# An antibody Fv against a bacterial HMA domain

A histidine lodged in a cysteine-glycine-histidine-cysteine motif is the landmark of this site. It belongs to a bacterial HMA domain-containing protein, the target of the antibody Fv followed here. Every structure is a computed model, and every verdict on binding is a prediction drawn from the modeled interface, with nothing measured.

Target: MTLLSVPDMSCGHCKASVTQALSALPGTATISVDLTTRQVEVAGTAAEETILAALNEIGFPAHVIAAK

Starting design: VH: QVQLVESGGNVVQPGRSLRLSCTASGFTFSDYHMHWVRQAPDKGLEWVAIIQRHKNVKFYADSVKGRFTISRDNSKDTLYLQMNSLRAEDTAVYYCAKEGYGPDSGGTFDVWGQGTTVTVSS VL: DIQMTQSPSTLSASVGDRVTITCRASQSVSINLAWYQQKPGKAPKLLIYKASSLQSGVPSRFSGSGSGTEFTLTISGLQPDDFATYYCQQIESDITFGQGTKVEIK

The two are predicted to dock like this:
């Protein structure tokens, strides 16, 4: 379980793009997006580095708040 | 004082192009997502486009997608809207709007310009 | 697209009245809703964000409530400065506004 801050994710269109990019990664299970806090929770086996790189590639740079 | 000033509105025929500008002052322009919102005469507000503060990521309303291009020049503190293939339904006052930052006011528009008028008529 | 429907379209009121404006979403927007005030010939002004949070500098006679699909803006003790058009805005999906509610002097 990886919790990310995605500060540039300000609207529902951004949320959809983030969700699509993360869903395409091998090993992602559940993706939960909160537009109010601009946070994304990713369940599954995808590595932190892979998640961050995918988000950076689509123009939504992120940082890890918490990982388990 | 935080301020946004739009310019470039005009009267044009259908099928023509216009470029709108919005000059920002009183805040660090490059730190914020910026938007265009329009209002047709005696009508409500319609969101048009956003440009993200990083990587210039852009999103458009379906009504303008493929015809309008939002852009920014952070060295000039200026937001642009290139409007091609203009139609009568694009007739409106065009507002430049600054999005708030952070989880509290992000996604909402805390500063607006006074608008610039575009009239598309044959 | 999430459709936002405001009611009433026009409201006549007197100074000192309590007025309530309703905004209804075609699907849930959680609390991702804002309210704006617009006077003729002027740009809109942000009043309320996150359904119920008052923007800095906005008088406390303005309040917002609701979540999901039903939201209200209430003005307690209407002042002359409050005769304007009010818009709700959702940001849960592609940004959309309600059609507006004009508050007129009775």

Binder residues carry H: for the heavy chain or L: for the light chain, and target residues have no prefix. Numbering runs sequentially along each chain and follows no antibody scheme.

In the starting model, the landmark H13 lies against H:F59 and hydrogen-bonds to L:D94, while the backbone of CDR-L3 pairs with that of G12. Salt bridges join H:R53 to D8, H:E99 to R38 and L:E92 to K15. Each step alters the working design, meaning the best so far, and is judged against it.

## Step 1: H:P103V/L:D94S

H:P103 in CDR-H3 rests on T37, and L:D94 in CDR-L3 bonds to H13. For the binder carrying both substitutions, predicted association is favored over the starting design, and the pair is carried forward.

The valine lies against R38, and the serine both bonds to and packs against H13. Elsewhere, H:F59 reaches S17, and hydrogen bonds form from H:H54 to D8 and from the H:G106 backbone to R38. A closer fit may explain the gain, but neither substitution can be credited alone.

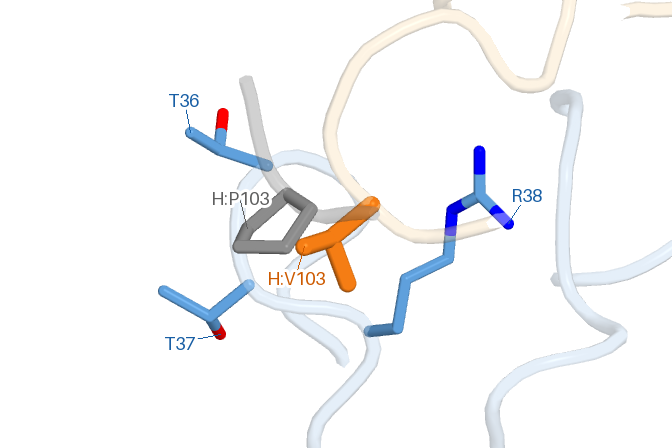
H:P103V, with the old side chain in gray, the new one in orange and target residues T36, T37 and R38 in blue. Each close-up shows one of several predicted models, with close polar atoms joined by dashes; only those that persist from model to model count as bonds in the text.

## Step 2: H:H33W/H:Q52V

H:H33 in CDR-H1 and H:Q52 in CDR-H2 both hydrogen-bond to the D8 backbone, and they pack against D8 and F60, respectively. According to the prediction, this variant binds far worse than the working design.

Neither new residue can be placed reliably, so there are no contacts to interpret. Tryptophan may be too bulky beside D8, or valine too short to cover F60.

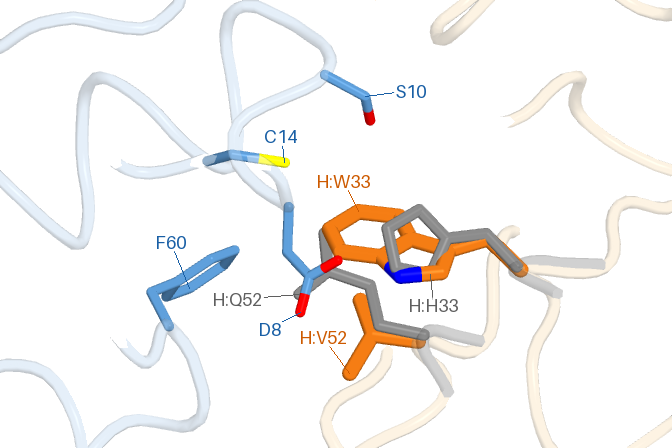
H:H33W/H:Q52V with target residues D8, S10, C14 and F60.

## Step 3: L:S30N

L:S30 in CDR-L1 makes a hydrogen bond to T36. With L:S30N in place, predicted binding is about the same, and the working design keeps its serine.

Asparagine bonds to T36 as well, which suggests that either small polar side chain can serve this hydroxyl-bearing residue.

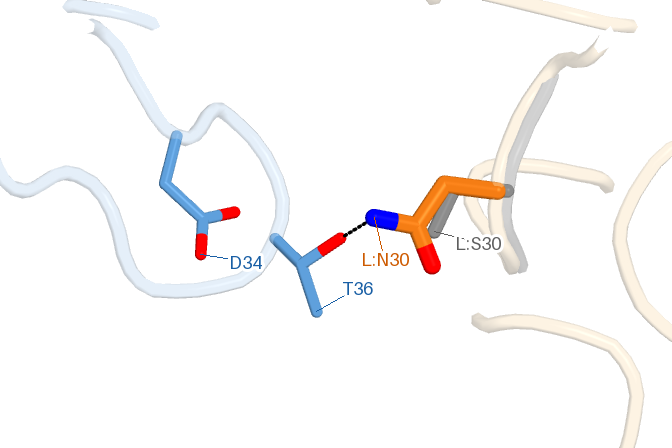
L:S30N with target residues D34 and T36.

## Step 4: L:I91V/L:S94D

In CDR-L3, L:I91 pairs backbone to backbone with G12, while L:S94 bonds to and lies against H13. The two substitutions give a far worse predicted binder and are dropped.

The hydrogen bonds to G12 and H13 survive, but aspartate lacks the serine's packing. Although the L:E92 backbone gains a bond to K15, the heavy chain loses contacts with D8 and C14. Small changes in this loop may therefore affect how the other chain sits.

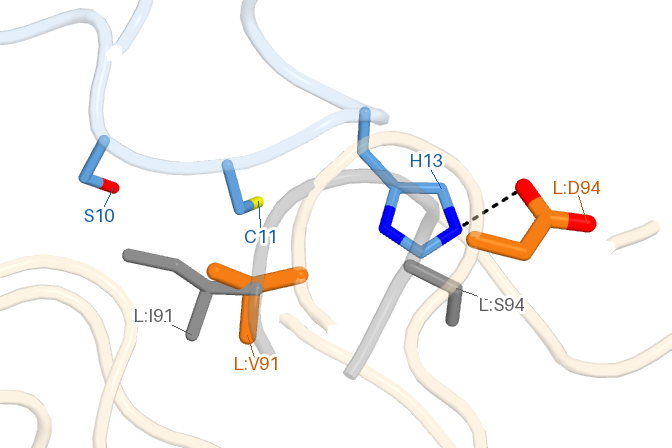
L:I91V/L:S94D with target residues S10, C11 and H13.

## Step 5: L:S94D/L:I95R

L:S94 engages H13, and its neighbor L:I95 covers C11. The computed call for this pair is weakened binding relative to the working design.

Arginine retains C11 and adds a hydrogen bond to S10, but aspartate only grazes H13. H:F59 leaves C14 and S17, and H:Q52 loses its bond to D8. Placing charges near the cysteines may cost more in lost hydration than the new bond repays.

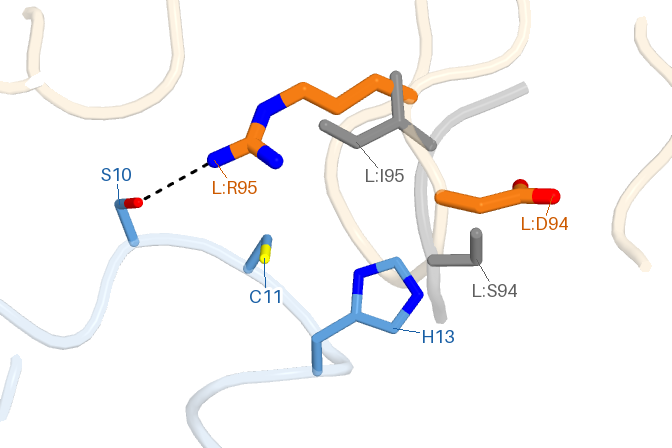
L:S94D/L:I95R with target residues S10, C11 and H13.

## Step 6: H:K55L/L:I91L

H:K55 in CDR-H2 lies along E57 and G59, and L:I91 holds G12 through its backbone. For the binder carrying both leucines, modeled association is disfavored relative to the working design.

H:L55 meets I58 and G59, while L:L91 keeps the G12 bond and touches C11. However, L:I95 loses C11, H:H54 its bond to D8, and H:F59 its contact with S17. L:L91 may displace L:I95, or the lysine's charge may be missed beside acidic E57.

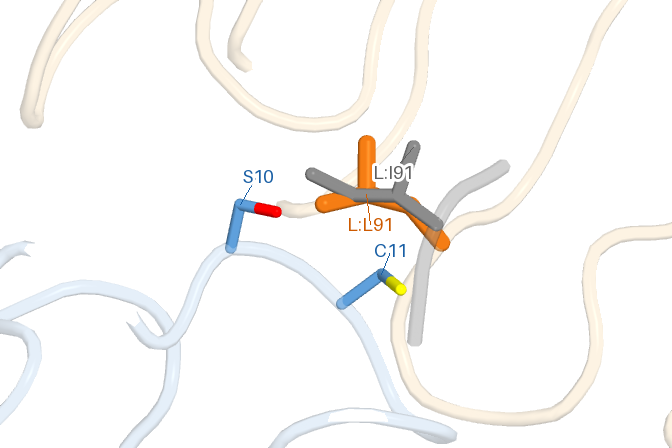
L:I91L with target residues S10 and C11.

## Step 7: H:H54S/H:V103W

H:H54 in CDR-H2 bonds to D8 and rests on G59 and P61, while H:V103 contacts R38. The prediction has this variant binding worse than the working design.

Serine only skims D8 and G59, and tryptophan settles on T36 and T37 instead of R38. Serine is probably too small to replace a ring that both bonds and packs, though the tryptophan may share the cost.

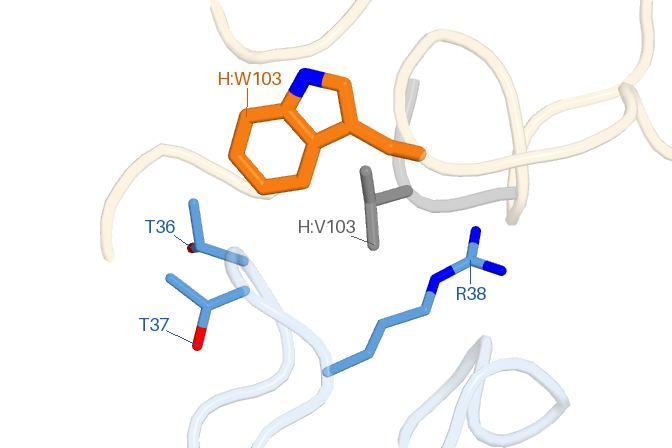
H:V103W with target residues T36, T37 and R38.

## Step 8: H:V103P/L:I91T

H:V103 leans on R38, and L:I91 pairs with the G12 backbone. With proline and threonine in their places, binding is expected to be weaker than for the working design.

The binder shifts on the target. Threonine keeps the G12 bond, but proline scarcely reaches R38. H:I50 and L:I95 meet H13, while heavy-chain contacts with D8 and C14 disappear. Either a more constrained CDR-H3 or a more polar side chain in CDR-L3 could underlie the movement.

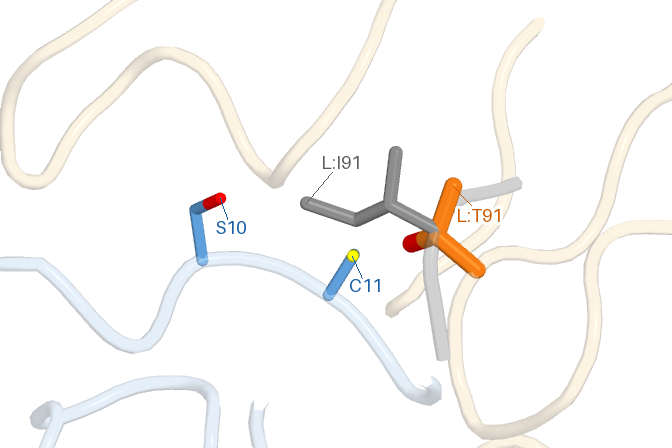
L:I91T with target residues S10 and C11.

## Step 9: L:S93G

L:S93 in CDR-L3, bonded to G12 in the starting model, only brushes it in the working design. L:S93G gives a better predicted binder and is carried forward.

Glycine restores the backbone hydrogen bond with G12. Having no side chain, it probably lets the loop bend or approach in a way that suits the start of the target helix.

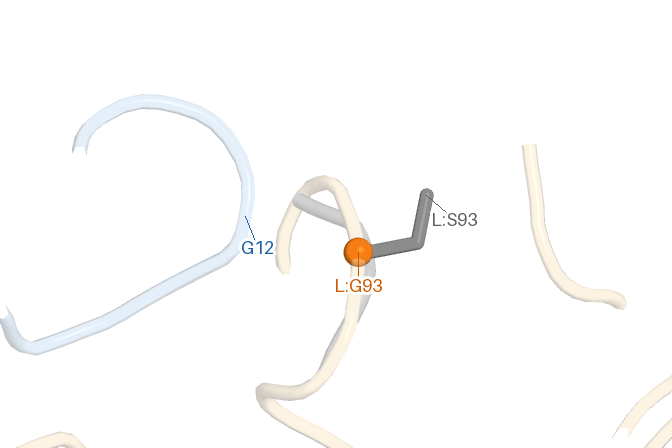
L:S93G with target residue G12.

## Step 10: H:K55H/L:I91Y

H:K55 now contacts G59, and L:I91 touches C11 as well as bonding to G12. Here the predicted call is binding greatly weakened relative to the working design.

The model yields no dependable arrangement for either residue. A tyrosine ring might crowd the C11 region, but this is conjecture, and the histidine could also contribute.

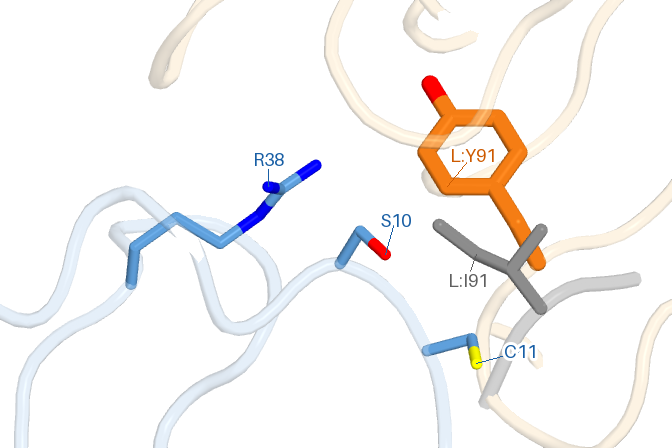
L:I91Y with target residues S10, C11 and R38.

## Step 11: H:F59S/L:I95G

H:F59 in CDR-H2 spans H13, C14 and S17, and L:I95 sits against C11. For the binder carrying this pair, association is predicted to be less favorable than for the working design.

Serine retains only H13, and glycine makes no lasting contact. The CDR-L3 backbone gains bonds to K15 and H13, but H:Q52 loses D8 and H:V103 leaves T37 and R38. The likely cost is the loss of nonpolar cover over the cysteines.

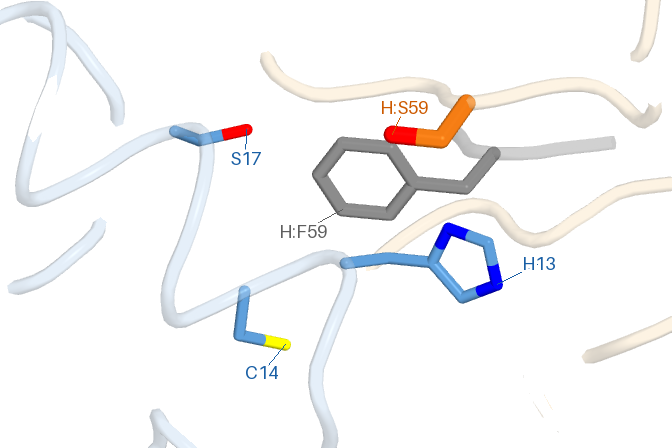
H:F59S with target residues H13, C14 and S17.

## Step 12: H:V103L/L:G93S

H:V103 lies against T37 and R38, and L:G93 bonds to G12. According to the prediction, the variant binds less well than the working design.

Leucine keeps the valine's partners, whereas serine gives up the backbone bond. Since this reverses step 9, the serine is the likelier cause, and the leucine's own effect remains unknown.

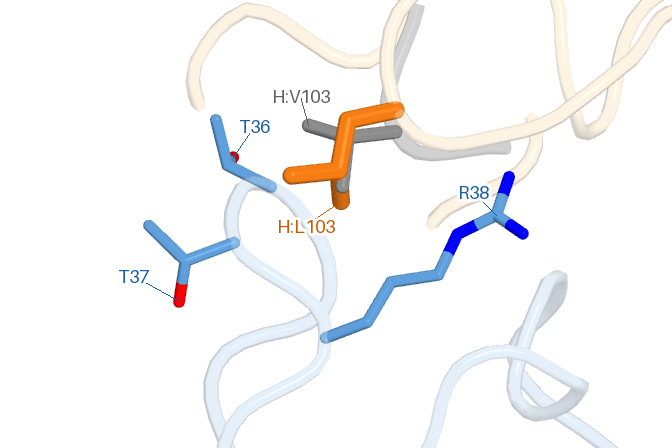
H:V103L with target residues T36, T37 and R38.

## Step 13: H:Q52L/L:S30N

H:Q52 bonds to the D8 backbone and touches F60, while L:S30 now makes only glancing contact with T36. With both substitutions in place, computed binding is stronger, and this variant becomes the working design.

Leucine forgoes the D8 bond but stays against F60, and asparagine hydrogen-bonds to T36. A nonpolar partner plausibly suits the aromatic ring. Step 3 points toward leucine as the source of the gain, although L:S30N is tested there in a different background.

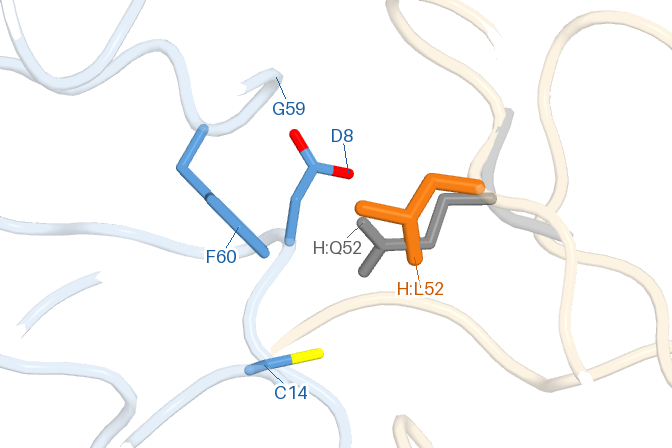
H:Q52L with target residues D8, C14, G59 and F60.

## Step 14: H:Y101H

H:Y101 in CDR-H3 rests on P7. The substitution brings essentially no change in predicted binding, and tyrosine stays.

Histidine has no persistent partner on the target, but H:R53 packs against D8 and the H:G102 backbone bonds to R38. Either these gains compensate or the P7 contact is worth little.

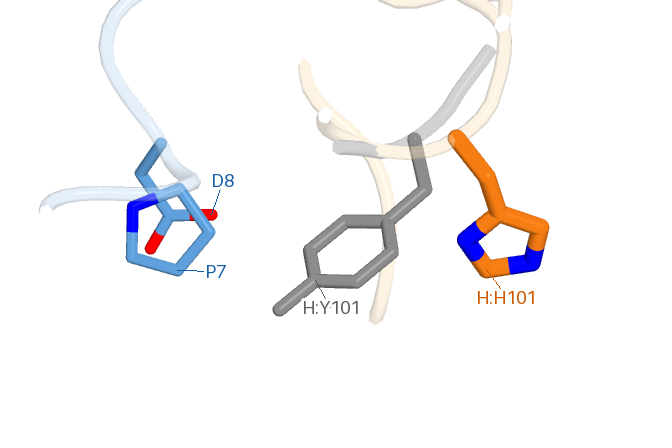
H:Y101H with target residues P7 and D8.

## Step 15: L:I91Q/L:G93P

L:I91 and L:G93 both pair with the G12 backbone, and the isoleucine also touches C11. The modeled call is weakened binding relative to the working design.

Those contacts persist, and glutamine adds a bond to the S10 backbone, proline a backbone bond to H13. Other residues gain contacts with L35, T36 and R38, while H:H54 loses its D8 bond, H:V103 leaves T37, and L:S94 no longer packs against H13. This mixed exchange does not readily explain the result.

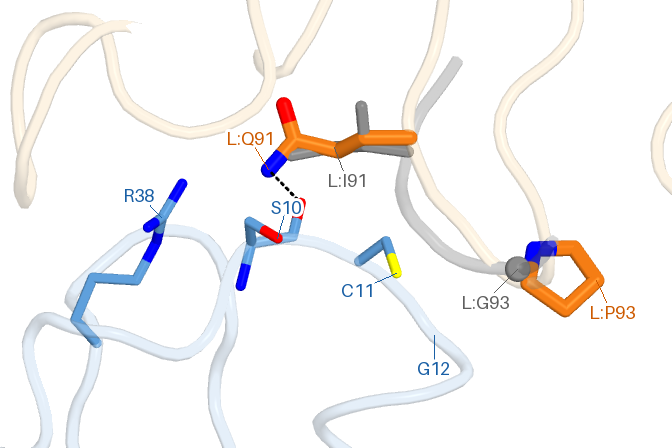
L:I91Q/L:G93P with target residues S10, C11, G12 and R38.

## Step 16: H:L52A

H:L52 sits against F60. For the binder carrying H:L52A, predicted association is disfavored relative to the working design.

Alanine makes no sustained contact. H:V57 moves against F60 and H:R53 against D8, apparently without making up the difference. The position seems to need reach as well as nonpolar character.

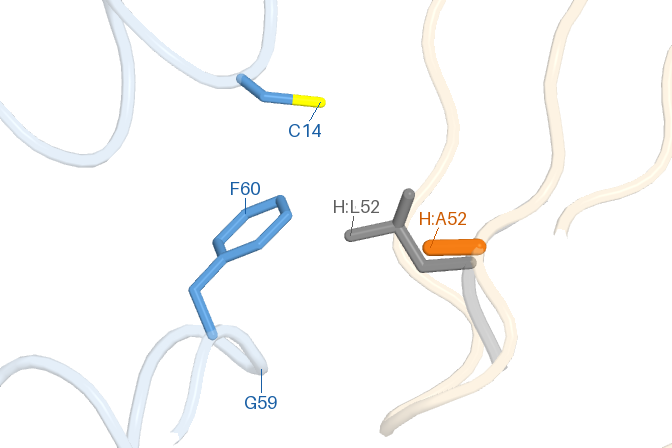
H:L52A with target residues C14, G59 and F60.

## The final design

The best design overall comes from step 13 and carries H:Q52L/H:P103V/L:S30N/L:S93G/L:D94S. It is predicted to bind far better than the starting design, and its interface is modeled with confidence.

Final design: VH: QVQLVESGGNVVQPGRSLRLSCTASGFTFSDYHMHWVRQAPDKGLEWVAIILRHKNVKFYADSVKGRFTISRDNSKDTLYLQMNSLRAEDTAVYYCAKEGYGVDSGGTFDVWGQGTTVTVSS VL: DIQMTQSPSTLSASVGDRVTITCRASQSVNINLAWYQQKPGKAPKLLIYKASSLQSGVPSRFSGSGSGTEFTLTISGLQPDDFATYYCQQIEGSITFGQGTKVEIK

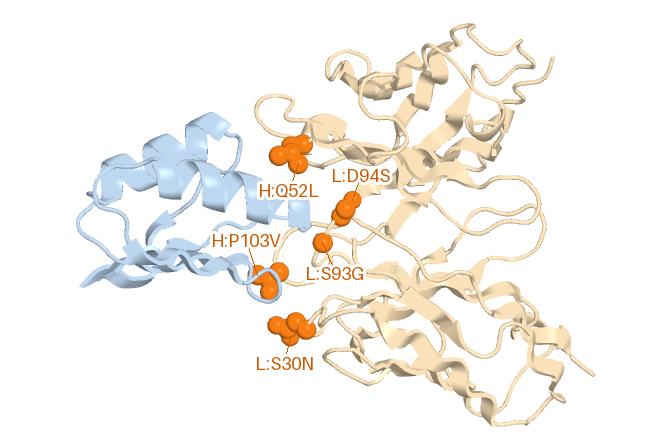
The final complex, with the target in pale blue, the binder in pale orange and the side chains that differ from the start as orange spheres.

## What this target wants from a binder

Around C11 to C14, the predictions favor backbone pairing with nonpolar cover. L:I91 and a flexible glycine at L:93 bond to G12, a small neutral serine at L:94 engages H13, and L:I95 and aromatic H:F59 shield the cysteines.

At F60, the models prefer leucine at H:52, a nonpolar side chain long enough to reach the ring. D8 takes polar and basic partners in H:H33, H:R53 and H:H54. A compact valine at H:103 fits T37 and R38, while L:30 accepts serine or asparagine and H:101 tyrosine or histidine.

The predictions argue most directly against alanine at H:52 and serine at L:93. They also discourage replacing L:I91, charging L:94 or L:95, enlarging H:H33 or H:V103, and trimming H:H54, H:F59 or L:I95, though these cautions rest on paired substitutions. Across the site, added hydrogen bonds do not reliably improve predicted binding when they come at the expense of packing.